Biochemist: The target is the serine-protein kinase RsbW from a Chlamydiota bacterium: MTSSTRSFPTDLSILPHILSWVRKQVEDTPLDFSDKMRIELALEEAVVNMIQHGTAKKFTLICRHKPNREIEFELSDQGDSFNPLTHPERQNKDLPIEEIEVGGVGLPLMKKCMDALFYRREGEKNILTMVKNI

The starting design is a 74-residue minibinder: DEERFRRQVSEVFDLLMELLPDLMPEEERRAFIRSRLRASVPSIDPDDSREGLRRVVRDAVEQAFAARAARLAQ

Here is the predicted structure of the unmutated complex.
Amino acid sequence: MTSSTRSFPTDLSILPHILSWVRKQVEDTPLDFSDKMRIELALEEAVVNMIQHGTAKKFTLICRHKPNREIEFELSDQGDSFNPLTHPERQNKDLPIEEIEVGGVGLPLMKKCMDALFYRREGEKNILTMVKNI
Amino acid sequence: DEERFRRQVSEVFDLLMELLPDLMPEEERRAFIRSRLRASVPSIDPDDSREGLRRVVRDAVEQAFAARAARLAQ
């Protein structure tokens, strides 16, 4: 098993750098192009959702690679309690479709992309775990 | 190299077919995906394609979800 950790500010402008880091973590896995892209899409949705709905100024990503078994990403922050897996669907009934907040569609996409999703609150940390089988 | 990119675009087509089944019927999905790929793929650098293709997939999924949400809100 190998593990890599990196912290980032909660700023949408650095999303390309976050995704570049995620790509590096999956690059040497035996996953095919489609599965690597699924991981990137799921991580993007998770990160965007945390930035838009959370209160933390920074967060941490941990990648744990268990060869021939799984790759796991753990997203953690020390903001207010927020479970992205049970977040109520956004109700923007009075807004035009162009102004419906896109972050509200992230959970269905994450579920289609990853094999398992877990949330826990540990002390003052929100922790989202995302698993892709290898 | 051009063959690698062509395979990647084909894999993106297949991925979108898998990501969108609950949002629209199969024939409609194929037409939607072809339209998105025709519009977006020509602007992608084949030698640095991964980010461009990821954006195409994300944008297509977002548009499909937005269209479904608007229909359900009526």

How does it sit?

Structural biologist: Its first and third helices lie against target helices. The binder's Leu15, Leu19, Val57 and Val61 cover the target's Met37, Leu41 and Leu109, with salt bridges around them. Every structure and every shift in binding here comes from computation, not experiment.

Biochemist: What happens with aspartate in place of the binder's Glu18 and phenylalanine in place of Arg50?

Structural biologist: The pair is predicted to improve binding. Arg50 paired with the target's Glu40 but sat near like-charged Arg23. Phenylalanine removes that charge and lies against both, plus Phe33, Lys36 and Met37, while the binder's Arg54 takes over the salt bridge. Asp18 keeps its pairing with the target's Arg38 and adds a backbone hydrogen bond to Lys112. Either substitution could be responsible, and both enter the parent sequence.

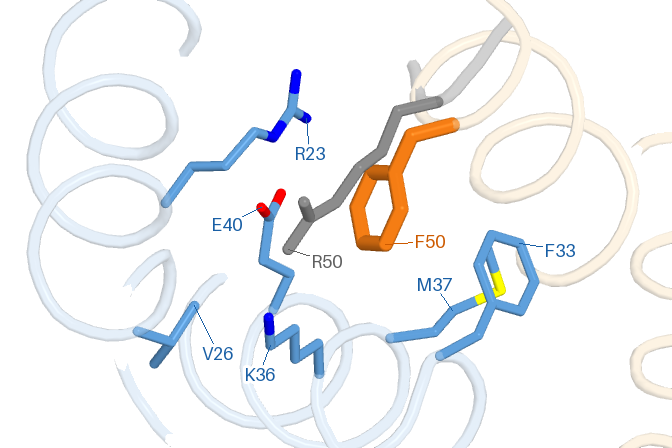
Phenylalanine in place of Arg50 near the target's Arg23, Phe33, Met37 and Glu40, with old side chain gray, new orange and target residues blue. Only one of the repeated predictions is pictured each time, with dashes for its possible hydrogen bonds; a bond that most other predictions lack is treated as absent in the text.

Biochemist: And aspartate in place of Val57?

Structural biologist: It is predicted to impair binding severely. Valine rested on the target's Met37 and Leu41, and the variant cannot be placed reliably. Burying a charge against hydrophobic side chains is probably too costly.

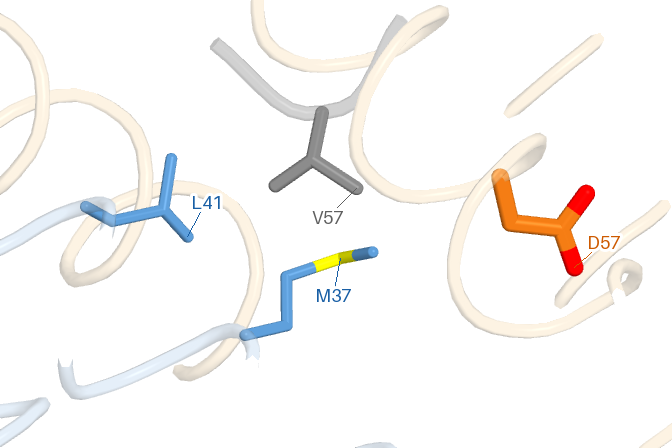
Aspartate in place of Val57, overlaid on the earlier pose beside the target's Met37 and Leu41.

Biochemist: What about asparagine in place of Gln8, proline in place of Phe50, and alanines in place of Glu51 and Glu62?

Structural biologist: Together they are predicted to impair binding greatly. Asn8 still meets the target's Phe33, but Pro50 retains only that contact and may distort the third helix. The alanines give up a salt bridge to the target's Arg23 and contact with Val105.

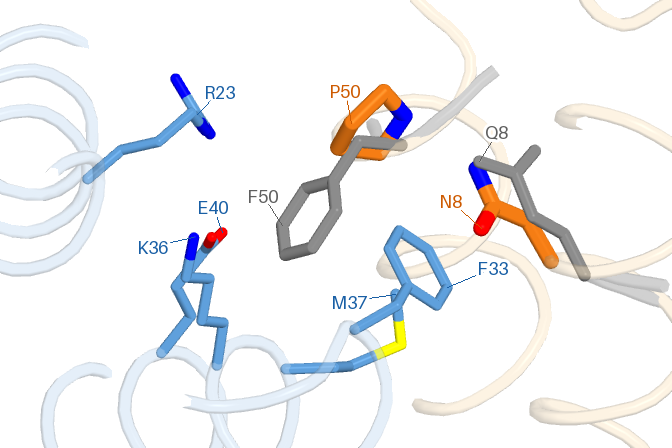
Proline in place of Phe50 and asparagine in place of Gln8, with the target's Arg23, Phe33 and Met37.

Biochemist: Asparagine in place of Asp14?

Structural biologist: Predicted binding is essentially unchanged. Neither side chain engages the target, so the parent sequence stays.

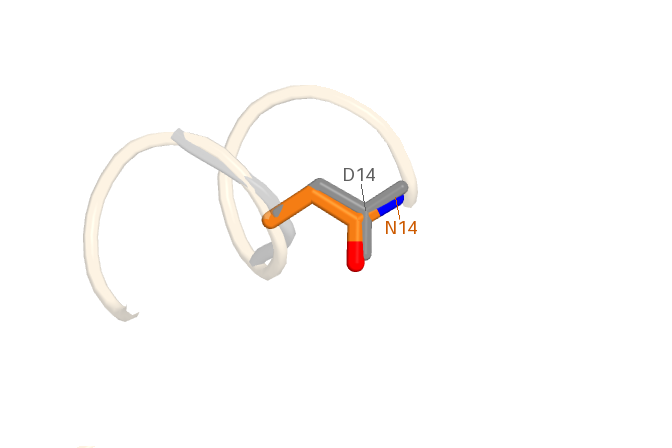
Asparagine in place of Asp14, with no target residue close enough to draw.

Biochemist: How about phenylalanine in place of Glu62 and methionine in place of Ala69?

Structural biologist: Binding is predicted to hold level. Phe62 adds the target's Glu45 and Glu101 to the existing Val105 contact, but the binder's Val61 loses Val105, perhaps offsetting that. Met69 only grazes the surface.

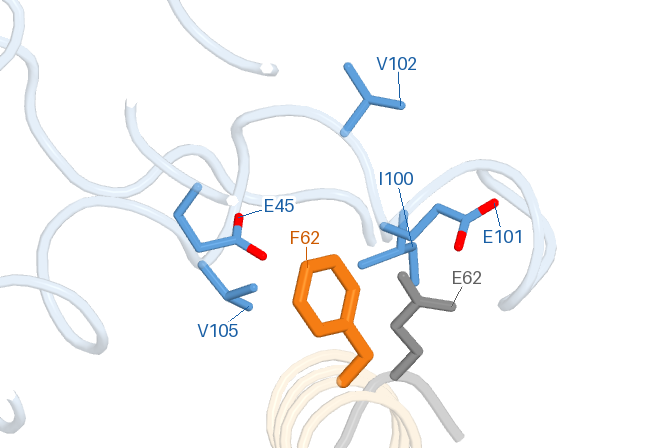
Phenylalanine in place of Glu62, near the target's Glu45, Glu101 and Val105.

Biochemist: And glutamate in place of Pro21?

Structural biologist: That is predicted to improve binding, and is carried forward. Proline merely leaned on the target's Lys112. Glutamate forms a salt bridge with it, and the binder's Asp18 gains one too. This charge pairing seems to outweigh lost contacts with the target's Phe33 and Leu41.

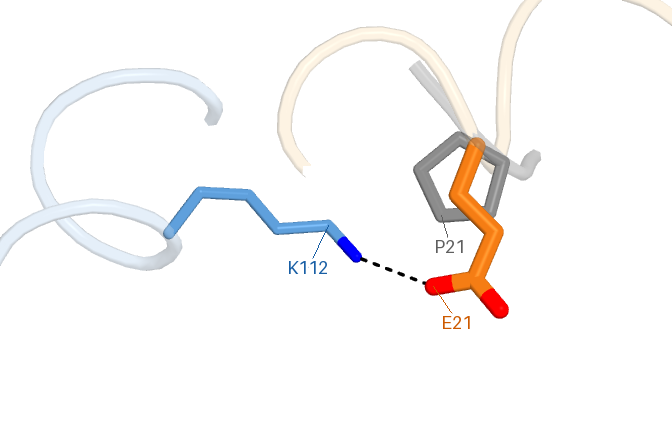
Glutamate in place of Pro21, beside the target's Lys112.

Biochemist: Take isoleucine in place of Phe50, glycine in place of Leu53, proline in place of Arg54 and tryptophan in place of Arg58.

Structural biologist: The set is predicted to impair binding drastically, leaving no dependable model of the complex. Phe50 and Leu53 covered the target's Phe33, and the arginines paired with its Glu40, Glu44 and Glu45. Glycine and proline may also destabilize the helix.

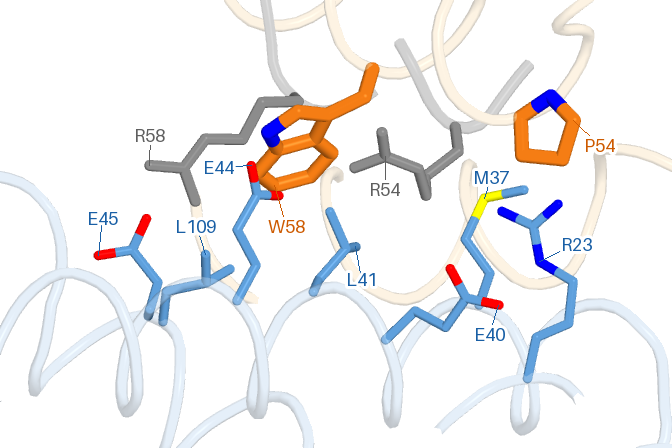
Proline in place of Arg54 and tryptophan in place of Arg58, overlaid on the earlier pose near the target's Glu40, Glu44 and Glu45.

Biochemist: Asparagine in place of Asp48, with arginine in place of Ala69?

Structural biologist: No real change in binding is predicted. Loop position 48 stays clear of the target, and Arg69 newly reaches the target's Glu98 without evident benefit.

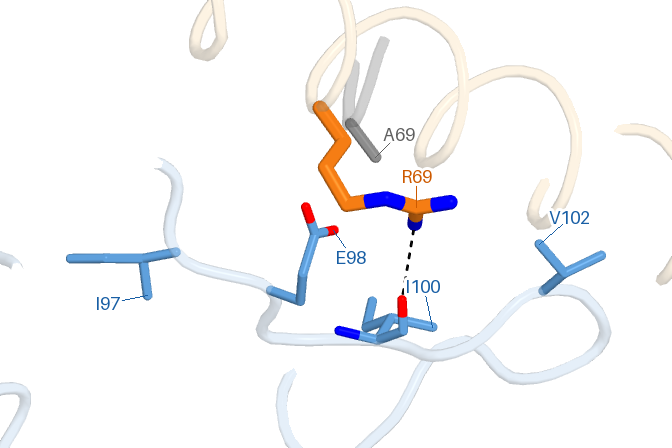
Arginine in place of Ala69, near the target's Glu98 and Ile100.

Biochemist: What of aspartate in place of Glu21, isoleucine in place of Phe50, lysine in place of Arg54 and asparagine in place of Arg58?

Structural biologist: These are predicted to impair binding heavily. Asp21 and Asp18 no longer pair with the target's Lys112, though the binder's Asp22 does. On the target, Ile50 reaches only Arg23, Lys54 pairs with Glu44 but not Glu40, and Asn58 forms no salt bridges. Shorter side chains plausibly fall short, but their effects cannot be separated.

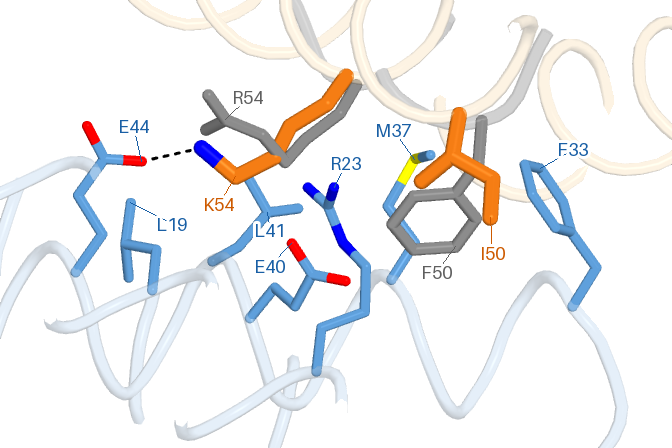
Lysine in place of Arg54 and isoleucine in place of Phe50, with the target's Arg23, Glu40 and Glu44.

Biochemist: Consider alanines in place of Ser10 and Phe65, and tyrosines in place of Leu23 and Glu62.

Structural biologist: This variant is predicted to improve binding and becomes the parent sequence. Glu62 only skimmed the target's Val105; tyrosine rests against it and hydrogen-bonds to Glu45, an acid better suited to a hydroxyl than to another acid. Ala65 surrenders most of phenylalanine's contact with the target's Val105 and Pro108, Tyr23 makes only glancing contact, and Ala10 none. Tyr62 is a plausible contributor, though no variant isolates it.

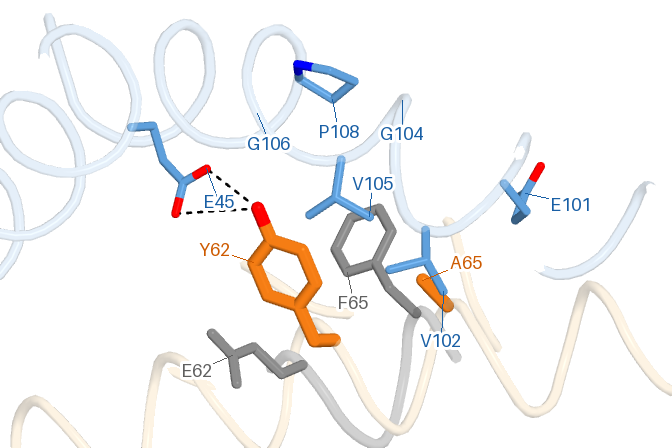
Tyrosine in place of Glu62 and alanine in place of Phe65, near the target's Glu45, Val105 and Pro108.

Biochemist: Glutamate in place of Arg34?

Structural biologist: The charge reversal leaves predicted binding about the same. This second-helix position is off the interface with either residue.

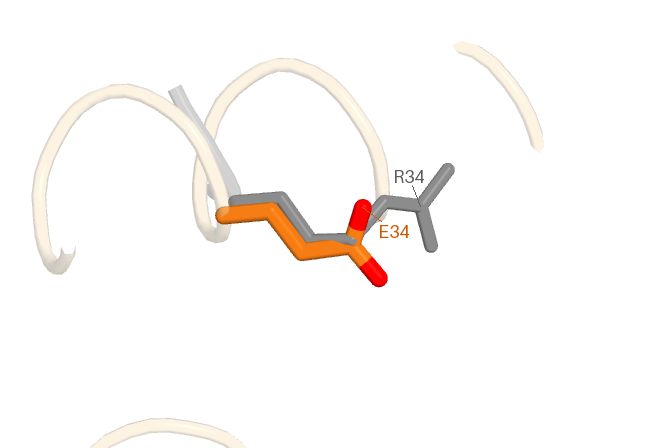
Glutamate in place of Arg34, with no target residue near enough to show.

Biochemist: Suppose we have glutamate in place of Asp18, isoleucine in place of Leu19, alanine in place of Glu21 and aspartate in place of Phe50.

Structural biologist: That is predicted to impair binding sharply, and the binder shifts position. Ile19 keeps the target's Leu109 and adds Lys112, but positions 18 and 21 lose their salt bridges to that lysine. Asp50 touches only the target's Phe33, an unlikely partner for a charge.

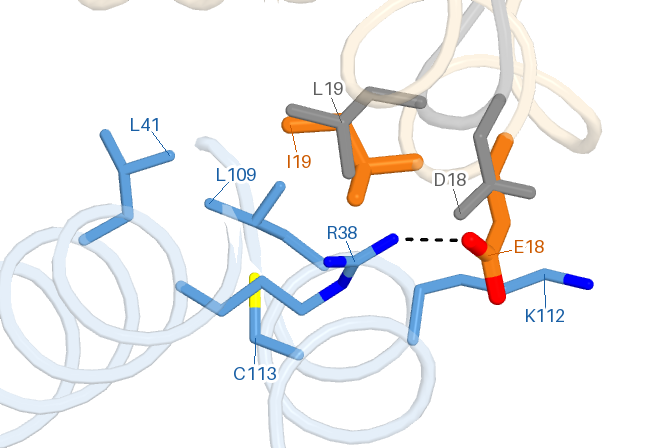
Isoleucine in place of Leu19 and glutamate in place of Asp18, with the target's Arg38, Leu109 and Lys112.

Biochemist: Tryptophan in place of Leu53?

Structural biologist: Binding is expected to stay much as it was. Both residues meet the target's Phe33. The binder's Val12 regains that ring while Val57 loses the target's Met37, apparently an even trade.

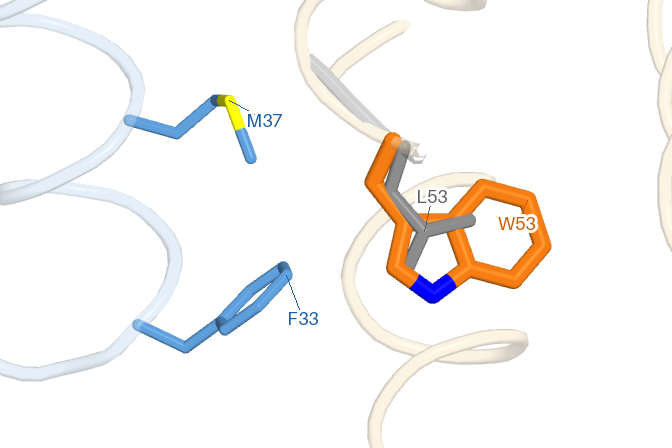
Tryptophan in place of Leu53, beside the target's Phe33 and Met37.

Biochemist: And methionine in place of Glu11, with asparagine in place of Ala69?

Structural biologist: The predicted effect on binding is negligible. Met11 keeps the target's Phe33 and adds Asp32, while position 69 remains out of contact.

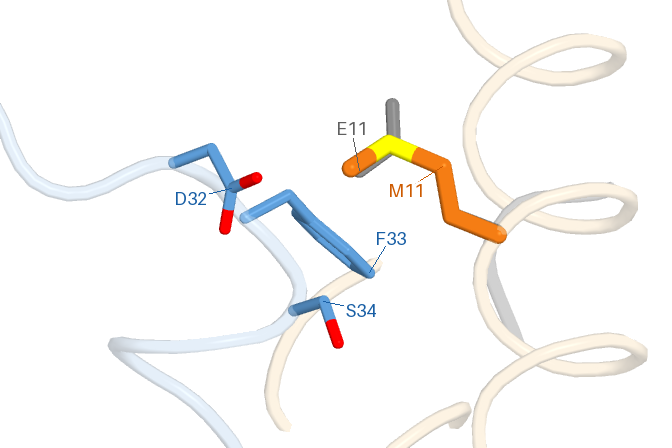
Methionine in place of Glu11, near the target's Asp32 and Phe33.

Biochemist: Isoleucine in place of Ala67 and arginine in place of Ala69?

Structural biologist: They are predicted neither to improve nor to impair binding. Position 67 stays off the target, and Arg69 just brushes the target's Ile100 to Val102.

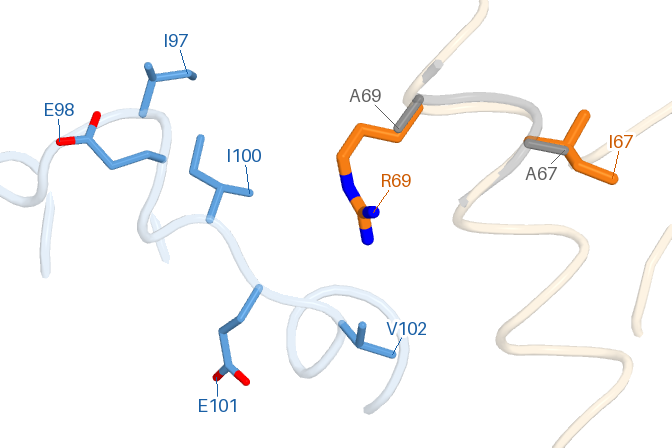
Isoleucine in place of Ala67 and arginine in place of Ala69, with the target's Ile100, Glu101 and Val102.

Biochemist: What does histidine in place of Leu15 do?

Structural biologist: It is predicted to impair binding. Like leucine, it lies against the target's Met37 and Arg38, and it even hydrogen-bonds to that arginine. But the binder's Asp18 loses its salt bridge there, and a polar ring probably suits methionine less well.

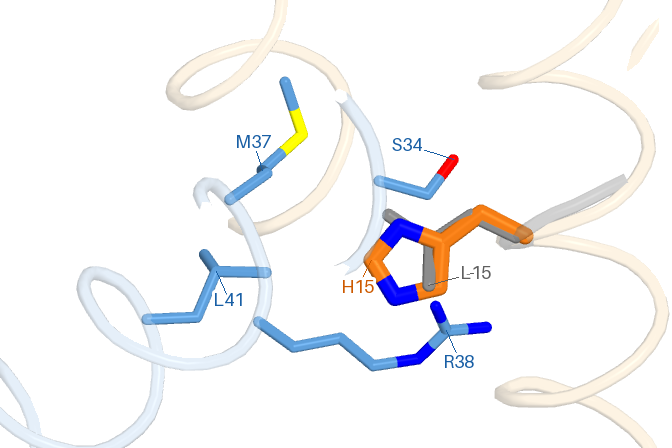
Histidine in place of Leu15, beside the target's Met37 and Arg38.

Biochemist: Asparagine in place of Arg68?

Structural biologist: Predicted binding hardly moves. Neither residue holds onto the target.

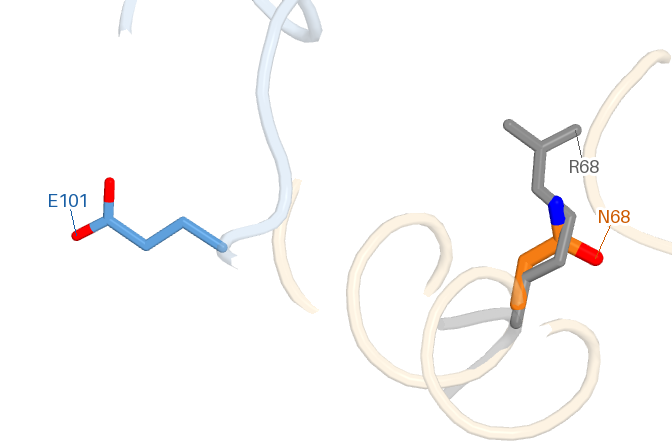
Asparagine in place of Arg68, with the target's Glu101.

Biochemist: How about valine in place of Arg54 and isoleucine in place of Ala65?

Structural biologist: The combination is predicted to impair binding. Val54 still touches the target's Met37 and Leu41 but cannot form arginine's salt bridges with Glu40 and Glu44. The binder's Glu51 and Arg58 also lose salt bridges. Ile65's firmer contact with the target's Val105 apparently cannot compensate.

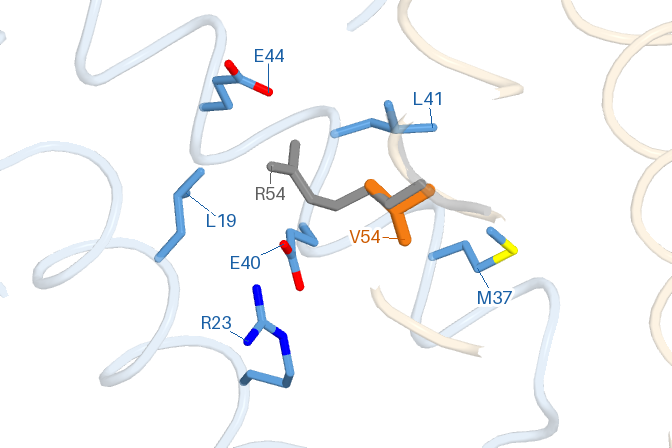
Valine in place of Arg54, near the target's Met37, Glu40, Leu41 and Glu44.

Biochemist: And lysines in place of Glu11 and Arg55, glycine in place of Ala65 and valine in place of Ala69?

Structural biologist: Binding is predicted to remain about level, so the parent sequence stands. Lys11 meets the target's Phe33 as glutamate did, and the other positions contribute little contact before or after.

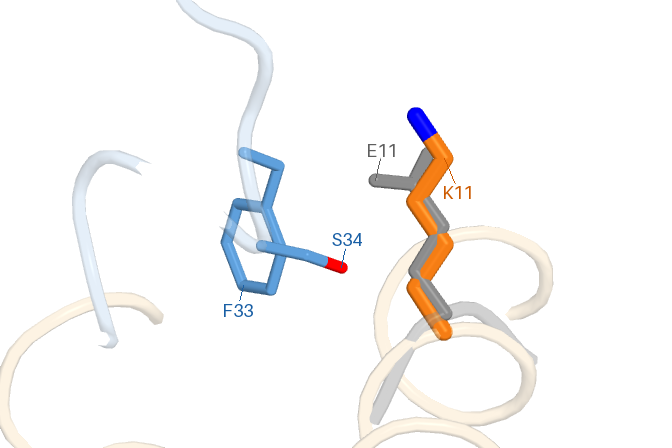
Lysine in place of Glu11, beside the target's Phe33 and Ser34.

Biochemist: Which design comes out best?

Structural biologist: The one combining Ala10, Asp18, Glu21, Tyr23, Phe50, Tyr62 and Ala65. Its interface is confidently modelled, and it is predicted to bind far better than the starting design: DEERFRRQVAEVFDLLMDLLEDYMPEEERRAFIRSRLRASVPSIDPDDSFEGLRRVVRDAVYQAAAARAARLAQ

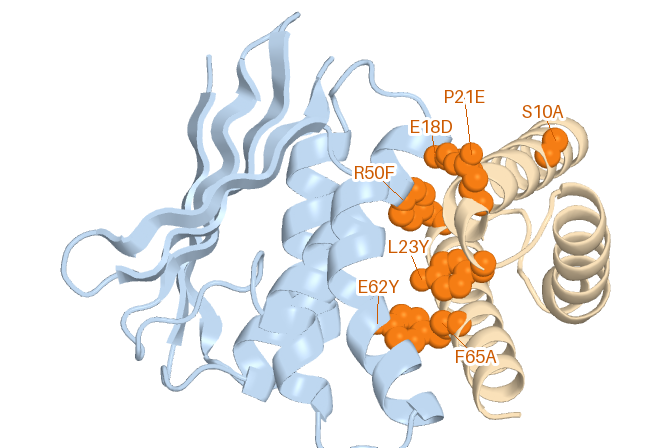
The final complex, target pale blue and binder pale orange, with side chains that differ from the start as orange spheres.

Biochemist: So what does this target want?

Structural biologist: The predictions favor a hydrophobic center, with the binder's Leu15 and Val57 covering the target's Met37 and Leu41, and Phe50 reaching from the target's Arg23 to Phe33. Around it they favor complementary partners: Asp18 and Glu21 for the target's Arg38 and Lys112, arginines at 54 and 58 for its Glu40, Glu44 and Glu45, and Tyr62 beside its Glu45 and Val105. Support for several of these comes only from combined substitutions. Binder positions 11, 14, 34, 48 and 67 to 69 appear tolerant. The predictions argue against polar residues at 15 or 57, smaller side chains at 50, proline in the third helix, and giving up the arginines' salt bridges.